Researcher: The target is the Ig-like C1-type domain of the mouse class II histocompatibility antigen, M alpha chain.

Its sequence is: PKLEGQIPVSRGLSVAEVFTLKPLEFGKPNTLVCFISNLFPPTLTVNWQLHSAPVEGASPTSISAVDGLTFQAFSYLNFTPEPFDLYSCTVTHEIDRYTAIA

The starting minibinder is: PAFTIRSDRGRTYTVFPVRLGPDRIAFTVVDEEGRLYQGPIARSMRRARELAQIMAEHISAFADQ

Folding the sequences together gives this model.
Amino acid sequence: PKLEGQIPVSRGLSVAEVFTLKPLEFGKPNTLVCFISNLFPPTLTVNWQLHSAPVEGASPTSISAVDGLTFQAFSYLNFTPEPFDLYSCTVTHEIDRYTAIA
Amino acid sequence: PAFTIRSDRGRTYTVFPVRLGPDRIAFTVVDEEGRLYQGPIARSMRRARELAQIMAEHISAFADQ
Repeated sequence: PKLEGQIPVSRGLSVAEVFTLKPLEFGKPNTLVCFISNLFPPTLTVNWQLHSAPVEGASPTSISAVDGLTFQAFSYLNFTPEPFDLYSCTVTHEIDRYTAIA
Repeated sequence: PAFTIRSDRGRTYTVFPVRLGPDRIAFTVVDEEGRLYQGPIARSMRRARELAQIMAEHISAFADQ
């Protein structure tokens, strides 16, 4: 399956989405953000990939409470955009594992 | 239609959504200086607005660094 069926998207409440902190410009340093929402309990592991290879240097995952019932989390990866690079963010939460592609 | 949002730090962003399908909304976020940030595809307009707000908070916090 592609994005919808390829990602083991949690059927609970958690989802992951990716965006950048700067406008996307090839060759200019930037930061990817993996945003995980509706997280409960607040325990997870986040891993980043370029194509299918793991990448290092992600910041520690930041977890915060939203409304006393759920949490959200952010993981940050510094990168320099290049044509045809495909980054992804894979989240492991309890028994669920899911990936958001940038 | 385009709409505006405000970050907790007081910066204003304009959001331009485009419906690509029944559960696929693309959107861009534009800051006060005209810089464009591409948002993730959202499943609904409500989710697009939520994501735009999250982006605005992060972008504004980063800009204050």

Modeller: All the structures and binding effects we discuss are computed predictions, not measurements.

Researcher: Does the binder mutation I54L enhance binding to the target?

Modeller: No, it is predicted to reduce binding. Ile54, on the binder's helix, rests against the target's Phe19, Phe35 and Phe74, whereas the leucine candidate has no reliable bound pose. Leucine is the same size but branches farther from the backbone, so this aromatic patch may be sensitive to shape. The starting design remains the incumbent.

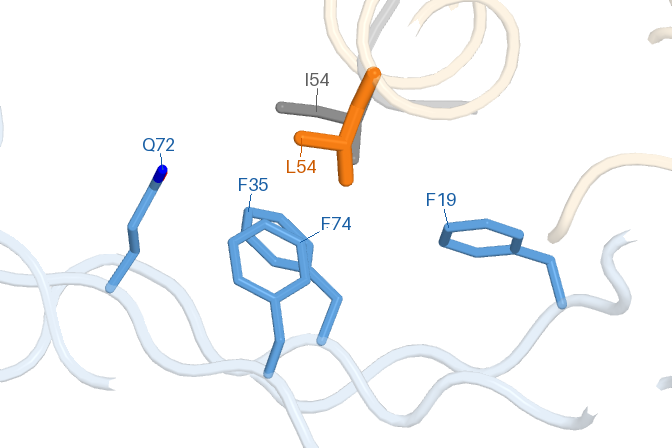
I54L is shown with the old side chain in gray, the new one in orange, and target residues Phe19, Phe35, Gln72 and Phe74 in blue. In every panel, a dashed line is a polar contact in that particular model; a bond that most other predictions lack is treated as absent in the text.

Researcher: Would L36A bind any differently from the incumbent?

Modeller: Yes, more strongly, according to the prediction. Position 36, on the binder's fourth strand, only grazes the target's Pro23 as either leucine or alanine, so the contacts don't explain the gain. L36A is carried forward.

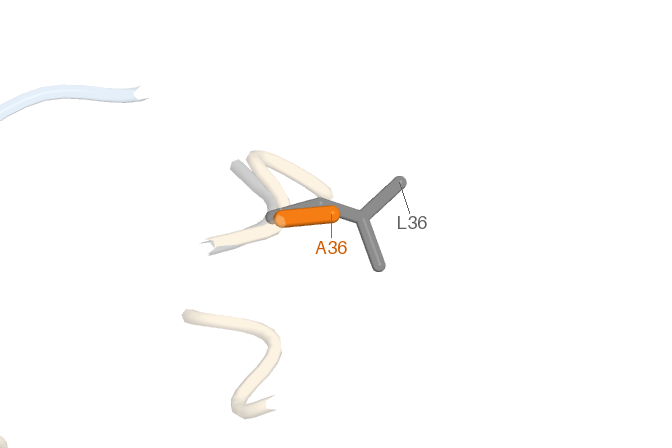
L36A is shown with no target residue near enough to draw.

Researcher: Should I expect R47K/H58W to leave binding intact, or change it?

Modeller: Expect a large change for the worse. On the binder's helix, Arg47 forms a salt bridge with target Glu17 and a hydrogen bond to Ser37. Binder His58 lies against target Phe19, Phe74 and Tyr76, and hydrogen-bonds to that tyrosine. With both replaced, the binder cannot be placed with confidence. Either mutation could be responsible, and neither is kept.

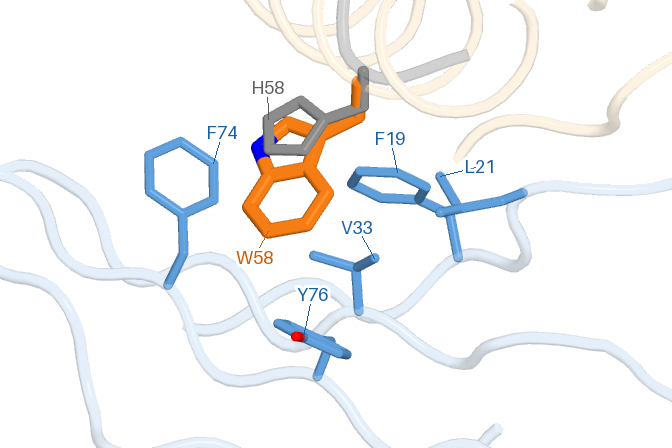
H58W is shown with target Phe19, Leu21, Val33, Phe74 and Tyr76.

Researcher: True or false: relative to the incumbent, A48V/F62D would favor binding.

Modeller: True, and the predicted gain is large. Both positions are on the binder's helix, but 48 makes no lasting target contact before or after. Where Phe62 leans on the target's Lys22, Asp62 forms a salt bridge with it and also touches target Leu21, as binder Ile59 now does. Pairing the lysine with an opposite charge is a plausible explanation, though Val48 may contribute indirectly. Both mutations join the incumbent.

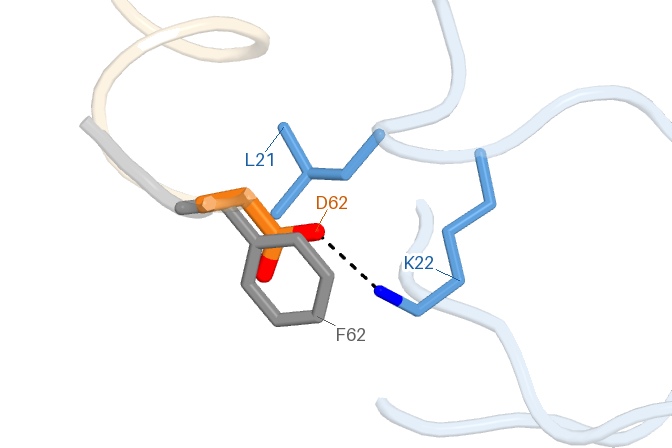
F62D is shown with target Leu21 and Lys22.

Researcher: Would the R47H candidate bind more weakly than the incumbent, or more strongly?

Modeller: Far more weakly, the prediction says. The binder loses its salt bridge to target Glu17 and its hydrogen bond to Ser37, leaving the histidine just brushing the glutamate. Histidine is shorter than arginine and mostly uncharged at neutral pH, so it probably lacks both the reach and the charge for this site. Arg47 stays.

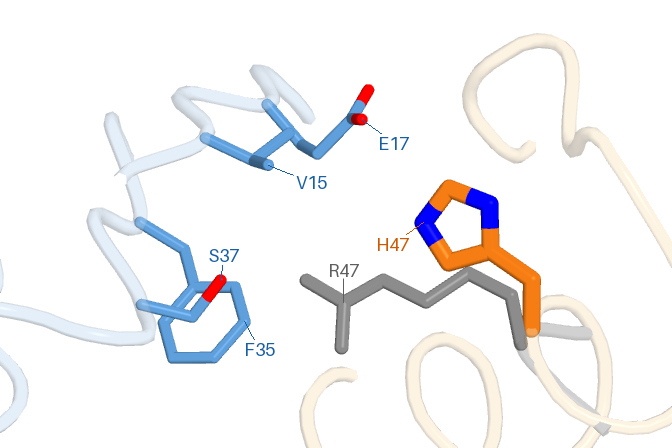
R47H is shown with target Val15, Glu17, Phe35 and Ser37.

Researcher: Does R47E/H58W enhance binding?

Modeller: No, it sharply reduces predicted binding. In the incumbent, Arg47 holds target Glu17 and Ser37, while His58 meets target Phe19, Leu21, Phe74 and Tyr76. The candidate yields no trustworthy pose. A glutamate at 47 would likely repel Glu17, but its effect can't be separated from the tryptophan's. The incumbent stands.

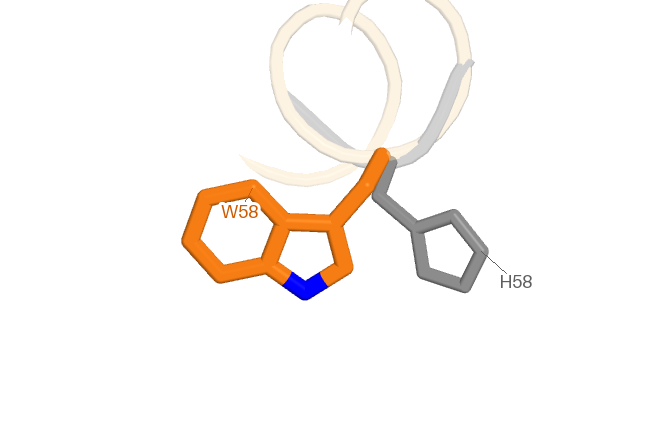
H58W is shown with the old binder laid onto the new pose and no target residue close enough to draw.

Researcher: Would I54V leave the binder holding the target any differently?

Modeller: Yes, slightly more strongly, as modelled. Valine keeps isoleucine's contacts with the target's Phe19, Phe35 and Phe74. Both side chains branch at the beta carbon, unlike leucine, which suggests that a compact shape branched near the backbone suits this patch. Val54 is carried forward.

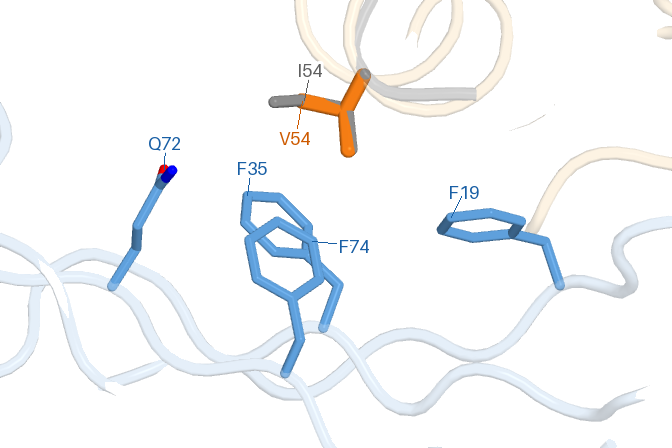
I54V is shown with target Phe19, Phe35, Gln72 and Phe74.

Researcher: Should I expect H58W by itself to leave binding intact, or change it?

Modeller: Expect it to change much for the worse. Binder His58 fits against target Phe19, Phe74 and Tyr76 and hydrogen-bonds to Tyr76, but with tryptophan no convincing complex emerges. The larger ring may be unable to fit there while preserving that bond. This mutation could account for much of the loss in the earlier pairs, although it doesn't clear its partners. His58 stays.

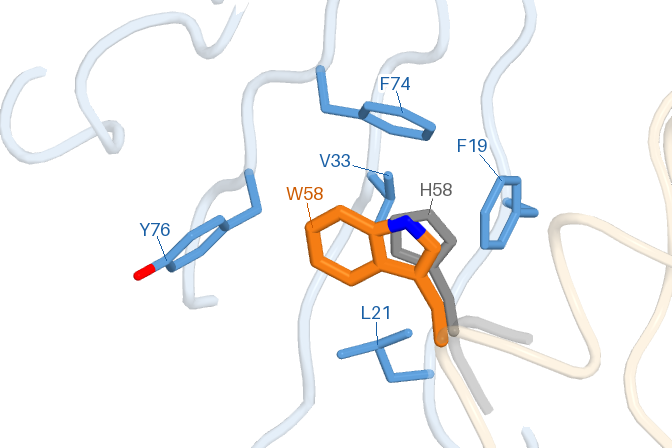
H58W is shown with target Phe19, Leu21, Val33, Phe74 and Tyr76.

Researcher: True or false: Y37K/P40H would favor binding over the incumbent.

Modeller: False; it is predicted to disfavor binding. Tyr37, on the binder's fourth strand, covers the target's loop residues Leu21, Lys22 and Pro23, while Lys37 finds no stable partner. In a binder loop, Pro40 rests on target Glu17, whereas His40 hydrogen-bonds to target Gln72, and the binder sits in a different pose. Losing the tyrosine's broad ring may matter, but either mutation could drive the shift. Both are dropped.

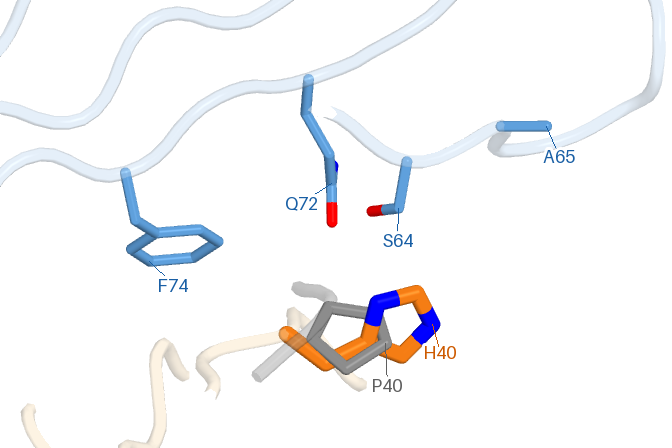
P40H is shown with the old binder laid onto the new pose, alongside target Ser64, Ala65, Gln72 and Phe74.

Researcher: Would F3Y/R43A make binding weaker or stronger?

Modeller: Weaker, going by the prediction. Position 3 is on the binder's first strand and 43 is in a loop, and neither consistently touches the target before or after. The contacts offer no explanation, and the incumbent is unchanged.

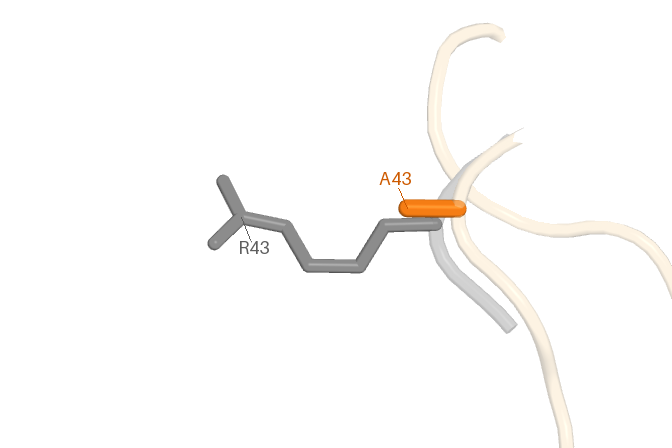
R43A is shown with no target residue within drawing range.

Researcher: Does the P40H/V54M candidate enhance binding?

Modeller: No, computed binding falls steeply. The incumbent sets Pro40 against target Glu17 and Val54 against target Phe19, Phe35 and Phe74, while this candidate's placement is uncertain. A long methionine might crowd those rings, consistent with a preference for compact side chains. However, P40H also appears in an earlier losing pair, so the blame is unresolved. Neither is kept.

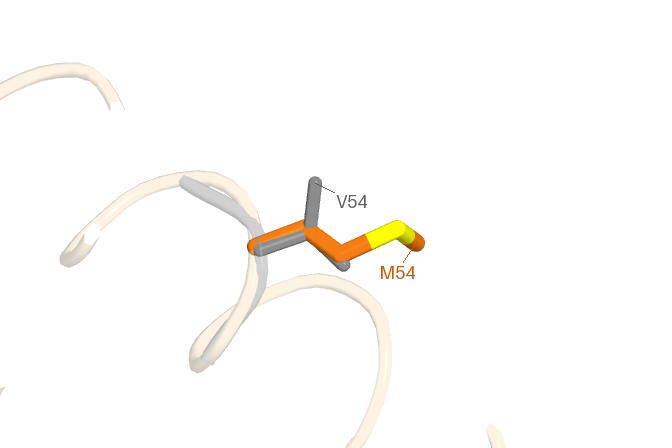
V54M is shown with the old binder laid onto the new pose and no target residue near enough to include.

Researcher: Would V18E/R43K bind any differently from the incumbent?

Modeller: Yes, it is predicted to bind slightly more strongly. Binder position 18, on the second strand, and loop position 43 have no persistent target contact in either design. The interface therefore doesn't account for this small gain, and neither mutation can take the credit alone. Both are carried forward.

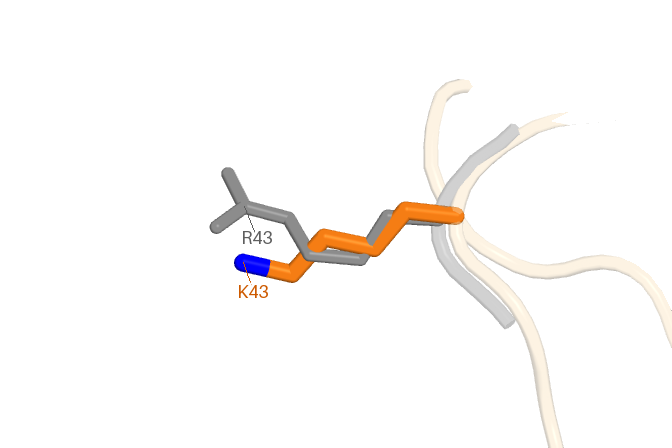
R43K is shown with no target residue close enough to appear.

Researcher: Should I expect R47K alone to leave binding intact, or change it?

Modeller: Expect much worse binding. Lysine keeps the hydrogen bond to target Ser37 but loses the salt bridge to Glu17, and a new contact between binder His58 and target Leu21 doesn't make up for it. Positive charge alone seems insufficient. Arginine's longer side chain and broad guanidinium group probably let it engage both partners at once. The incumbent keeps Arg47.

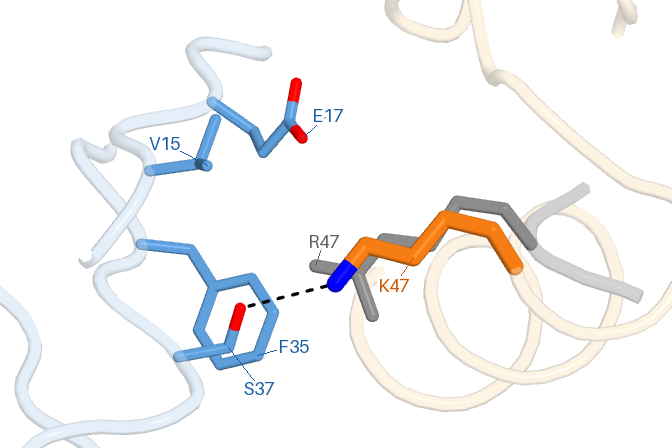
R47K is shown with target Val15, Glu17, Phe35 and Ser37.

Researcher: Would P40Y bind more weakly than the incumbent, or more strongly?

Modeller: Much more weakly, as modelled. Proline's contact with target Glu17 gives way to a tyrosine that lies against target Phe19 and hydrogen-bonds to the backbone of Thr20. Meanwhile, binder Tyr37 loses touch with target Leu21. The small, rigid proline may hold the loop in a shape that suits the neighboring contacts, which could be worth more than a new hydrogen bond. Pro40 stays.

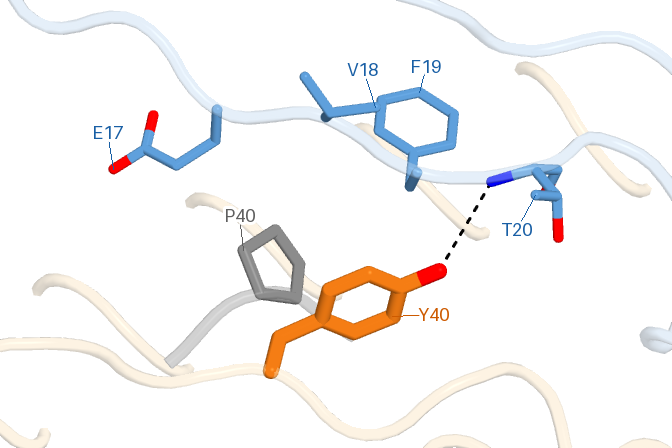
P40Y is shown with target Glu17, Val18, Phe19 and Thr20.

Researcher: Which design comes out best overall?

Modeller: The one carrying V18E/L36A/R43K/A48V/I54V/F62D. It is predicted to bind far better than the start, and its interface is modelled with confidence.

Its sequence is: PAFTIRSDRGRTYTVFPERLGPDRIAFTVVDEEGRAYQGPIAKSMRRVRELAQVMAEHISADADQ

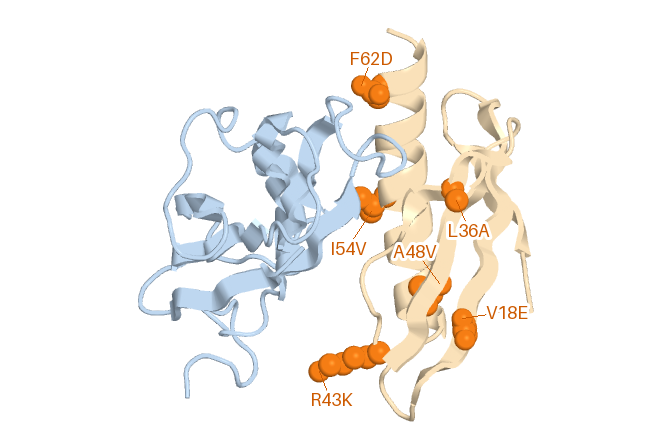
The whole final complex is shown with the target in pale blue, the binder in pale orange, and side chains that differ from the start as orange spheres.

Researcher: What does this target want from a binder?

Modeller: The predictions favor a helix that covers the target's aromatic strand surface, with a salt bridge toward each end. In the middle, binder Leu51, Val54, Met55 and His58 together cover target Phe19, Phe35, Phe74 and Tyr76. Position 54 does best with a compact, beta-branched side chain, valine slightly ahead of isoleucine, and 58 with a histidine that hydrogen-bonds to Tyr76.

At one end, the predictions favor arginine at 47, reaching both target Glu17 and Ser37. At the other, they favor Asp62 opposite target Lys22, with binder Ile59 on target Leu21, although that benefit is seen only together with Val48. Beside the helix, the favored design keeps Pro40 against target Glu17, Tyr37 across the target loop from Leu21 to Pro23, and Arg35 on that same Pro23.

The predictions argue against lysine or histidine at binder position 47, leucine at 54, tryptophan at 58 and tyrosine at 40. Glu47, Met54, Lys37 and His40 are also suspect in the binder, as is F3Y/R43A away from the interface, though the evidence for these comes only from paired mutations.